A lone histidine, the only aromatic residue in the site, sits near the end of a helix in the target, a DUF3368 domain-containing protein from Cyanobacteriota. Around it, helices and loops present a mixture of leucines, isoleucines, polar side chains and exposed backbone.

Target sequence: MKIVFNSSPLIFFSQLGFLEKSLDSNDNFYLPATVQQEINAKQDQSSETLNKLINQQKLIILNIKLISLANSLNERLGKGESDAITLGIELQTDYIILDDFAARKEALHLGLNAKGTLAIIRKLLKEGKIEIENLESFYQRLREINFRVKREIFESIFGD

Starting design, an 88-residue minibinder: EPRVRFADVPEEERKEITDLHAVVLNKINELLKTAGGAQRDDLEAMKDILGRWKERVLNVEPEEEIPERRIEAVFEILKILKKFLYAQ

The predicted pose of the binder on its target:
Amino acid sequence: MKIVFNSSPLIFFSQLGFLEKSLDSNDNFYLPATVQQEINAKQDQSSETLNKLINQQKLIILNIKLISLANSLNERLGKGESDAITLGIELQTDYIILDDFAARKEALHLGLNAKGTLAIIRKLLKEGKIEIENLESFYQRLREINFRVKREIFESIFGD
Amino acid sequence: EPRVRFADVPEEERKEITDLHAVVLNKINELLKTAGGAQRDDLEAMKDILGRWKERVLNVEPEEEIPERRIEAVFEILKILKKFLYAQ
């Protein structure tokens, strides 16, 4: 499969310690150069982890080509989100990973299969690639790293 | 997800998307006559993806099923590109 990442999922996966596990498959993982720049702006642990995985070719950086499409999307969305959706269209990606609601809605409207960070964590949990010992502790961990999700939404993803 | 053969899409809808694809492609080719630099690269990228959509949606084998959302998405993206190209 082809999978495109936006900044937010990559940052949160790194902070939760799940980033390498999220890339542990035969899939192809991409991000636009703008998303790399956004993550590298802080030069923190997520930046270091991201750059390590890029150097190992586990994540592939691509420059978007459909600049006019990206600019049109950027009228309504952030720059990284716009470039990620544009790259997803160019690659005919199987999944795009986005956390912002407006960005996911736009991606779905444009025929991309949009998933959030928590949906991917649930997938990794079901596949046995990660373990979550206690859902309440995990919810508190999300709050600690400023991943903002309503409890109702969290429980709808993990409660069954 | 729901799948459909493109040939089973109502003729009116098939013609609408095919005509829109041609309109967008013709406008791209018109603009390419004078485009340079980054604008030219953008227009060439549009032309490339229109070619791929033609092969994967408009010209698929009659018996081939494709996702309905792919047909809808191509139509929506063509409308966005048309709006952008004619605003130039």
């Amino acid at each position: 499969m082809k999978i495109v990442f936006n900044s937010s999922p990559l940052i949160f996966f790194s902070q939760l310690g799940f980033l390498e596990k999220s890339l542990d498959s035969n899939d192809n993982f991409y991000l636009p150069a703008t998303v790399q720049q956004e993550i590298n702006a802080k030069q923190d642990q997520s930046s270091e982890t991201l750059n390590k995985l890029i150097n190992q070719q586990k994540l592939i950086i691509l420059n978007i080509k459909l600049i006019s499409l990206a600019n049109s999307l950027n009228e309504r969305l952030g720059k990284g989100e716009s470039d990620a959706i544009t790259l997803g269209i160019e690659l005919q990606t199987d999944y795009i990973i986005l956390d912002d609601f407006a960005a996911r809605k736009e991606a779905l409207h444009l025929g991309l299969n949009a998933k959030g960070t928590l949906a991917i964590i649930r997938k990794l949990l079901k596949e046995g690639k990660i373990e979550i010992e206690n859902l309440e502790s995990f919810y508190q961990r999300l709050r600690e790293i400023n991943f903002r999700v309503k409890r109702e939404i969290f429980e709808s993803i993990f409660g069954d | 997800e729901p799948r459909v053969r493109f040939a089973d899409v109502p003729e009116e809808e098939r013609k609408e998307i095919t005509d829109l694809h041609a309109v967008v492609l013709n406008k791209i080719n018109e603009l390419l006559k004078t485009a340079g630099g980054a604008q030219r690269d953008d227009l060439e990228a549009m032309k490339d993806i229109l070619g791929r959509w033609k092969e994967r949606v408009l010209n698929v084998e009659p018996e081939e099923e494709i996702p309905e959302r792919r047909i809808e998405a191509v139509f929506e993206i063509l409308k966005i590109l048309k709006k952008f190209l004619y605003a130039q």

All structures and binding outcomes here are computed predictions, and none has been measured.

The binder meets the target with its second and third helices. Helix 2 runs past target residues K65 to S68 and reaches E90 and Q92, while helix 3 touches target S68, L69, I89 and G111. Every swap is in the binder, and each variant is made from, and compared with, the best design so far.

## Variant 1: A45→L/W53→T

On helix 2, binder A45 rests against target K65, and binder W53 grazes target I89 and Q92. With both swaps, predicted affinity goes down, and the starting design stays.

The variant has no reliable modelled placement. Leucine may crowd the interface, or losing the large tryptophan may unsettle the binder's own packing, but the effects cannot be separated.

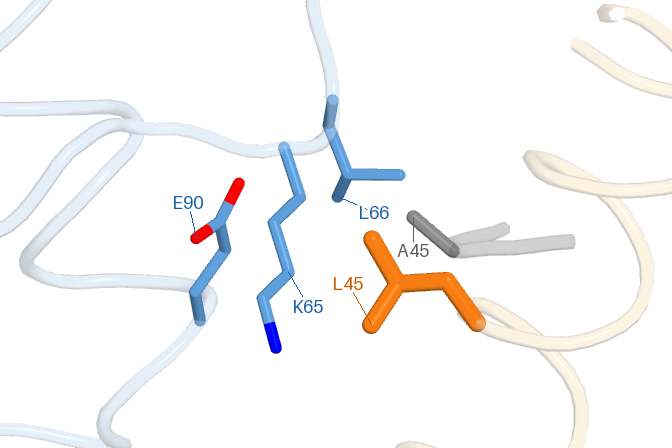
A45→L beside target K65, L66 and E90, with the old side chain in gray, the new one in orange and target residues in blue. These views use one predicted model apiece and draw its polar contacts as dashes; the text counts only contacts that most of the models share.

## Variant 2: A73→T

Binder A73, on helix 3, only just reaches target L110 and G111. Should the binder carry A73→T, its affinity is predicted to rise sharply. This becomes the best design so far.

The threonine forms a hydrogen bond to the backbone of target L110. Binder I77 gains packing against target L69 and L110, while binder R56 loses its bond to target Q92. Carbonyls at the end of a helix often lack partners, so the hydroxyl probably satisfies one and helps seat helix 3.

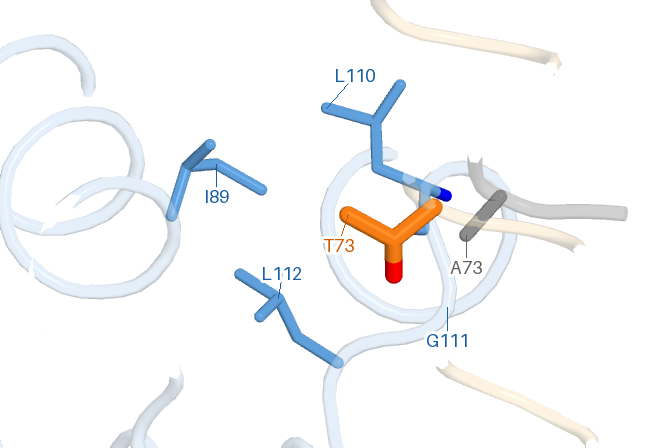
A73→T with target I89, L110, G111 and L112.

## Variant 3: A45→L/M46→F

These neighbours on binder helix 2 lie against the same target loop, A45 at K65 and M46 at L66. Applied together, the swaps yield a much looser predicted binder and are set aside.

No dependable complex emerges. Enlarging alanine while exchanging flexible methionine for a rigid ring may put too much bulk against the loop, though neither swap is tested alone.

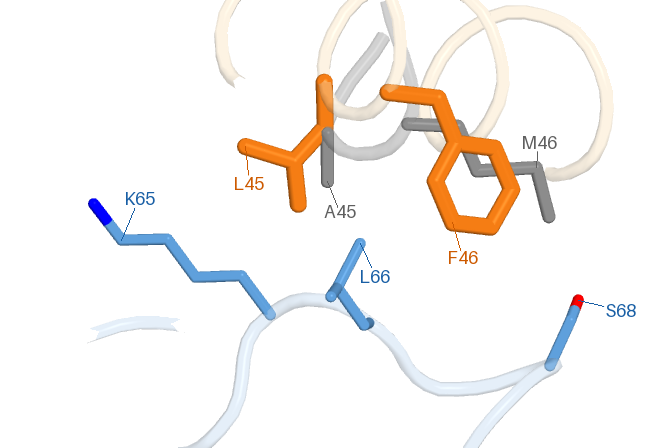
A45→L/M46→F with target K65, L66 and S68.

## Variant 4: D42→N/R69→N

Binder D42, on helix 2, hydrogen-bonds to the backbone of target I67 and S68 and to the S68 side chain. Binder R69, on helix 3, bonds to the backbone of target G111. The modelled grip of this variant loosens greatly, and neither swap is kept.

Its position on the target is uncertain. Aspartate suits the start of a helix, where backbone NH groups welcome a negative charge. Asparagine lacks that charge and also lacks arginine's reach, so either swap could remove an anchor.

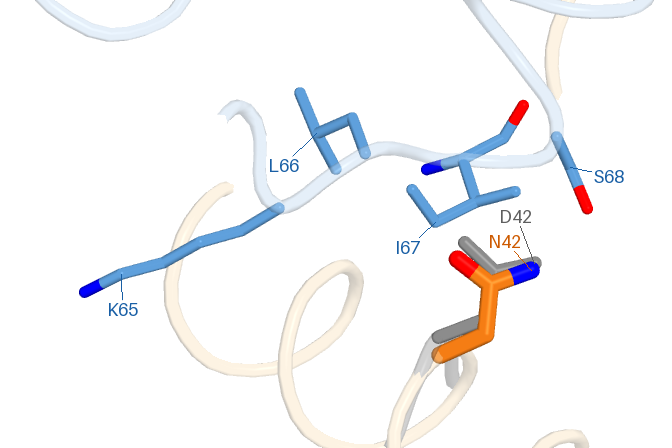
D42→N, laid onto the earlier design's pose, with target K65, L66, I67 and S68.

## Variant 5: A45→Q/E72→T

Binder A45 contacts target K65, while E72 on binder helix 3 skims target L108, H109 and G111. Predicted affinity comes out about level, and the best design so far is unchanged.

The glutamine still meets target K65, and the threonine lies against target G111. Binder D42 and M46 lose some packing, and binder R52 loses its bond to the backbone of target E90. Position 45 evidently can hold a longer, flexible side chain, at least in this pairing.

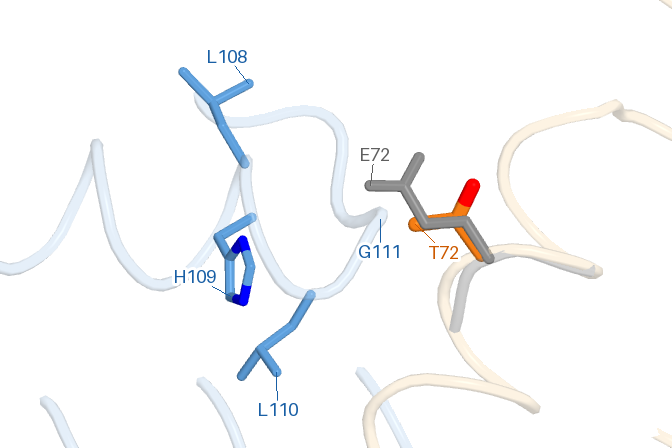
E72→T with target L108, H109, L110 and G111.

## Variant 6: T73→I

Binder T73 holds the backbone of target L110 by a hydrogen bond. Should isoleucine take its place, affinity is expected to fall steeply. Threonine stays.

The isoleucine touches target L110 without bonding to it, and the binder adopts a different pose. Both side chains branch at the beta carbon, but only threonine has a hydroxyl, which suggests that nonpolar contact alone is insufficient here.

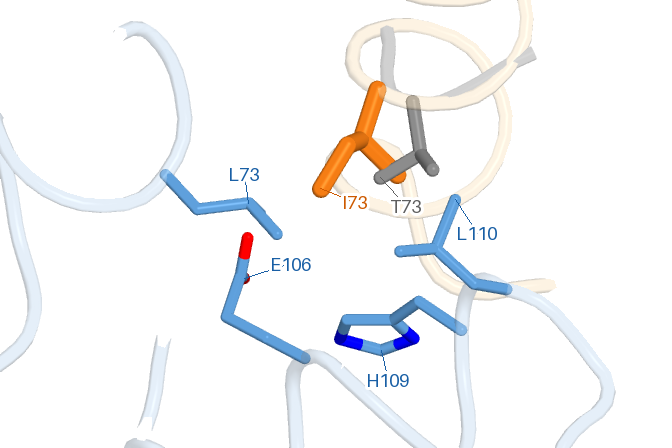
T73→I, with the old binder laid onto the new pose, near target L73, E106, H109 and L110.

## Variant 7: T73→R/F84→L

Binder T73 bonds to target L110, and farther along helix 3, binder F84 leans on target S68. The pair of swaps yields a binder predicted to be roughly equivalent to the best design so far, and it is not carried forward.

The arginine lies along target L110, G111 and L112 and bonds to the G111 backbone. The leucine touches target S68 and S72, while binder I77 and I80 lose contact with target L69. One backbone bond may stand in for another, although a gain from one swap could also mask a loss from the other.

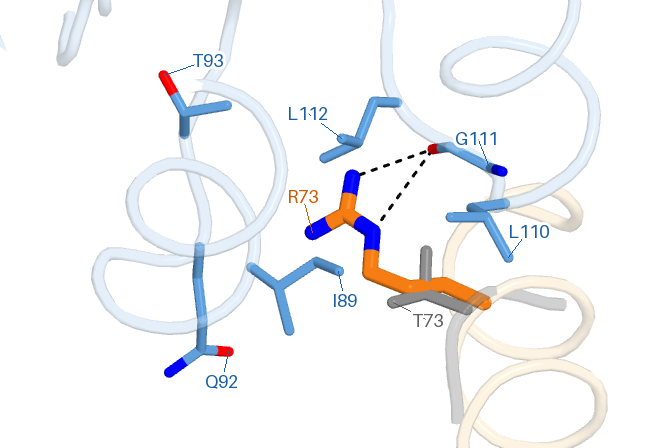
T73→R with target I89, Q92, T93, L110, G111 and L112.

## Variant 8: I49→L/R56→K

On helix 2, binder I49 sits against target L66 and I89, and binder R56 is at the limit of contact with target Q92. The predicted grip of this variant tightens, and both swaps are carried forward.

The leucine only brushes target L66 and I89, and the lysine has no lasting target contact. Binder A45, however, now meets target L66. Helix 2 may settle more comfortably, but the contacts do not clearly explain the gain or assign it to either swap.

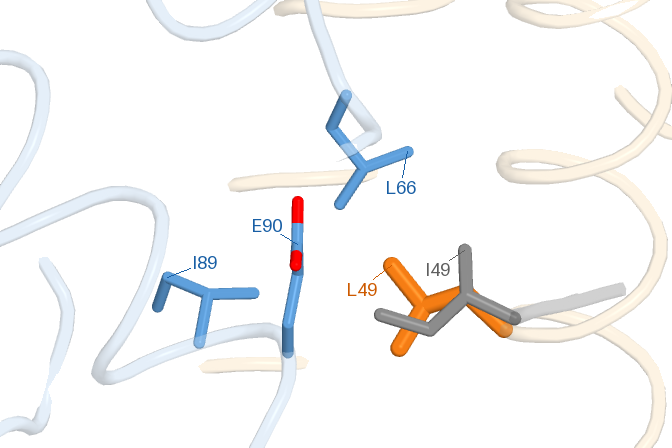
I49→L with target L66, I89 and E90.

## Variant 9: T73→K

This swap replaces the binder threonine that bonds to the backbone of target L110. Computed affinity drops far, and threonine is retained.

No trustworthy pose is found. Lysine can donate hydrogen bonds, so having a donor is evidently not enough. Threonine's short hydroxyl-bearing side chain and arginine's broad guanidinium may offer geometries that lysine's mobile amine does not, though arginine appears only alongside a second swap.

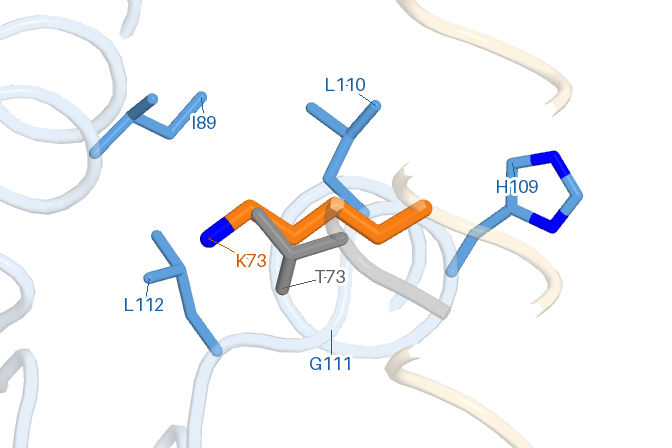
T73→K with target I89, H109, L110, G111 and L112.

## Variant 10: D8→E/M46→Q

Binder D8 lies in a loop with no persistent target contact, and binder M46 rests on target L66. Should the binder carry both swaps, its predicted affinity holds about steady. Neither is adopted.

The glutamate likewise stays out of the interface, and the glutamine keeps the contact with target L66. Glutamine resembles methionine in length and flexibility, which may matter more here than a nonpolar tip.

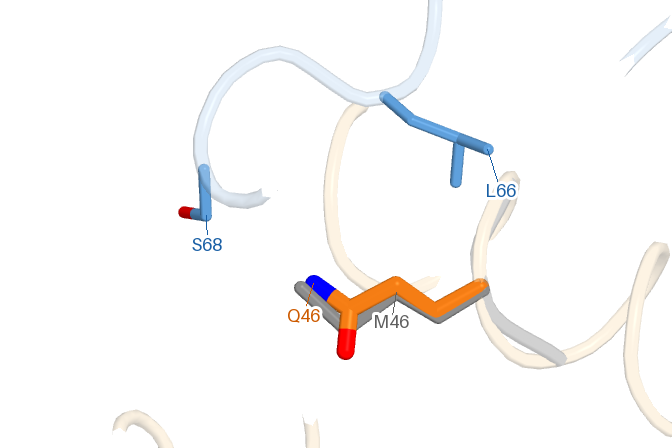
M46→Q with target L66 and S68.

## Variant 11: I66→V

Binder I66 is a loop residue with no regular partner on the target. Shortening it to valine yields a binder of much the same modelled affinity, and isoleucine stays.

Valine finds no target partner either. Removing a single carbon away from the contact surface probably leaves the binding helices undisturbed.

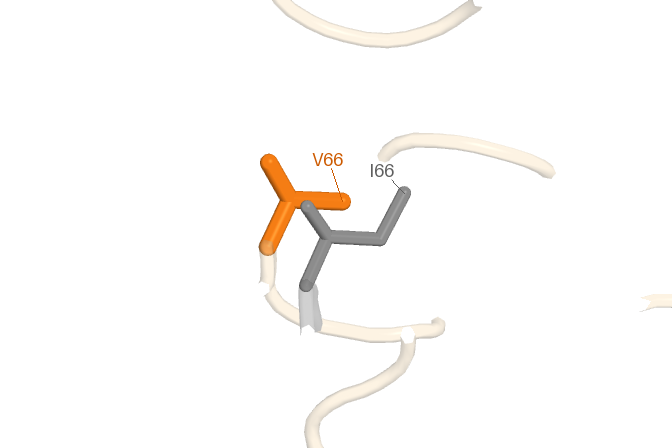
I66→V, with no target residue near enough to be drawn.

## Variant 12: D42→F/R52→N

On helix 2, binder D42 bonds to target I67 and S68, and binder R52 to the backbone of target E90. The computed grip of this variant loosens greatly, and it is set aside.

The binder shifts to another pose, with the phenylalanine against target K65, L66 and E90 and the asparagine out of stable contact. Both positions lose their hydrogen bonds, and the ring's packing apparently cannot compensate. Either loss could dominate.

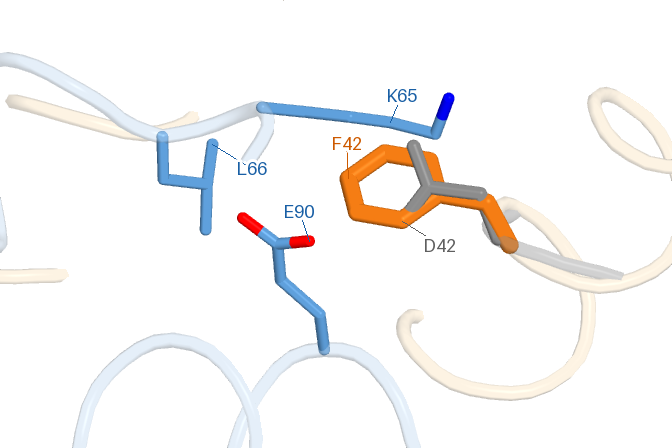
D42→F, with the old binder laid onto the new pose, near target K65, L66 and E90.

## Variant 13: D42→Y/R70→L

Binder D42 caps the target helix at I67 and S68, while R70 on binder helix 3 touches and hydrogen-bonds to target Q92. Predicted affinity is down by a wide margin, and both swaps are dropped.

The complex cannot be modelled with confidence. Tyrosine is probably too long to reproduce aspartate's bonds, and a leucine side chain cannot hydrogen-bond at all. Each replacement of binder D42 fares badly, but each comes with another swap.

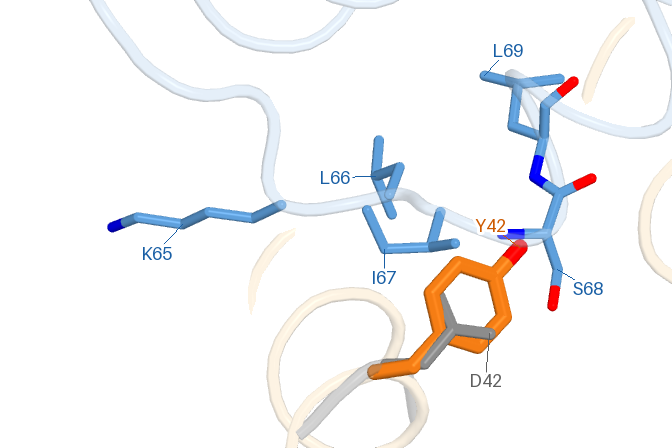
D42→Y, laid onto the earlier design's pose, with target K65, L66, I67, S68 and L69.

## Variant 14: A45→Y/R70→T

Binder A45 now fits against both K65 and L66 of the target, and binder R70 bonds to target Q92. Should the binder carry these swaps, its affinity is predicted to fall heavily. The best design so far stands.

No convincing arrangement results. A rigid ring may not fit where alanine does, and threonine is probably too short to reach target Q92. The result does not distinguish these explanations.

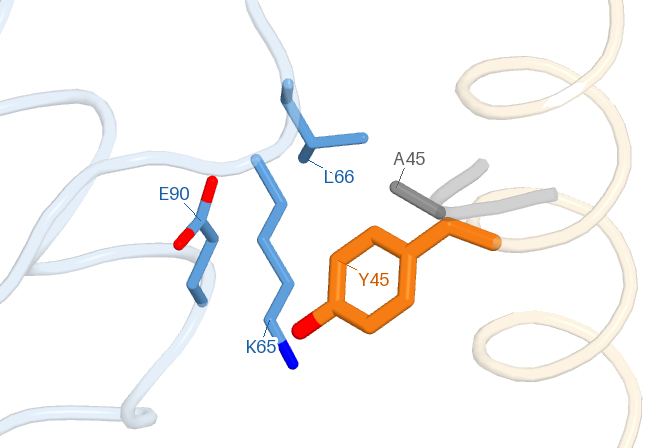
A45→Y with target K65, L66 and E90.

## Variant 15: E72→R/F84→I

On helix 3, binder E72 lies against target G111 and binder F84 against target S68. Applied to this binder, the swaps yield tighter predicted binding, and both are carried forward.

The arginine keeps the contact with target G111, lies against the histidine H109, and bonds to both its backbone and its side chain. The isoleucine meets target S68 and S72, while binder I80 loses contact with target L69. The bonds to the histidine are a plausible source of the gain, but the new packing may contribute too.

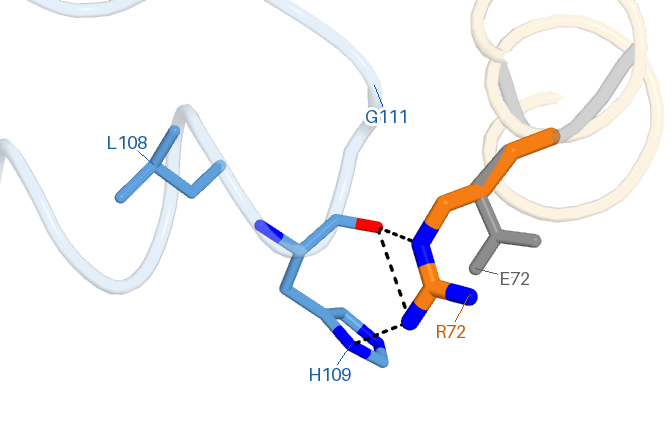
E72→R with target L108, H109 and G111.

## Variant 16: R72→Q

Binder R72 bonds to target H109 and touches target G111. The modelled grip of the R72→Q variant neither tightens nor loosens appreciably, so arginine stays.

The glutamine bonds to the backbone of target L108 and H109 and still touches G111. This suggests that donating hydrogen bonds to the helix end matters more than positive charge. Glutamate normally cannot donate them, and threonine may be too short to do so from this position.

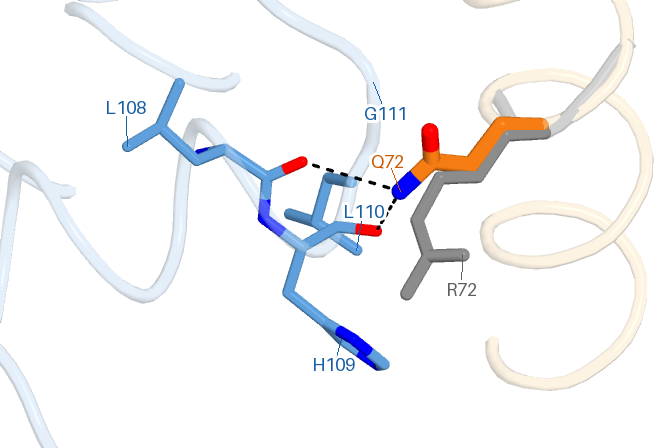
R72→Q with target L108, H109, L110 and G111.

## What the target favors

The best design overall is variant 15, which carries I49→L/R56→K/E72→R/A73→T/F84→I and is predicted to bind far better than the start.

Final sequence: EPRVRFADVPEEERKEITDLHAVVLNKINELLKTAGGAQRDDLEAMKDLLGRWKEKVLNVEPEEEIPERRIRTVFEILKILKKILYAQ

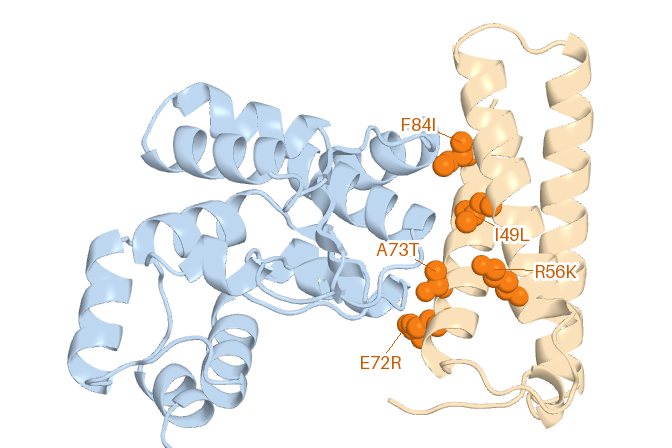
The whole final complex, with the target in pale blue, the binder in pale orange and side chains that differ from the start as orange spheres.

The predictions favor a binder that hydrogen-bonds to exposed backbone at the ends of the target's helices. The clearest case is threonine at binder position 73, facing target L110, supported by a long donor such as arginine or glutamine at 72. They also favor keeping binder D42 at target I67 and S68, and binder R52, R69 and R70 at target E90, G111 and Q92 respectively, although that evidence comes from paired swaps.

Between these polar anchors, the favored packing is largely aliphatic. Binder A45 and M46 cover target L66, with glutamine tolerated at either position. Binder I77 meets target L69, I89 and L110, and binder I84 meets target S68 and S72. Leucine at binder position 49 and lysine at 56 are favored as a pair.

The predictions argue against isoleucine or lysine at binder position 73. Less directly, they also argue against replacing D42, shortening the arginines at 52, 69 and 70, and placing leucine or tyrosine at 45 or phenylalanine at 46.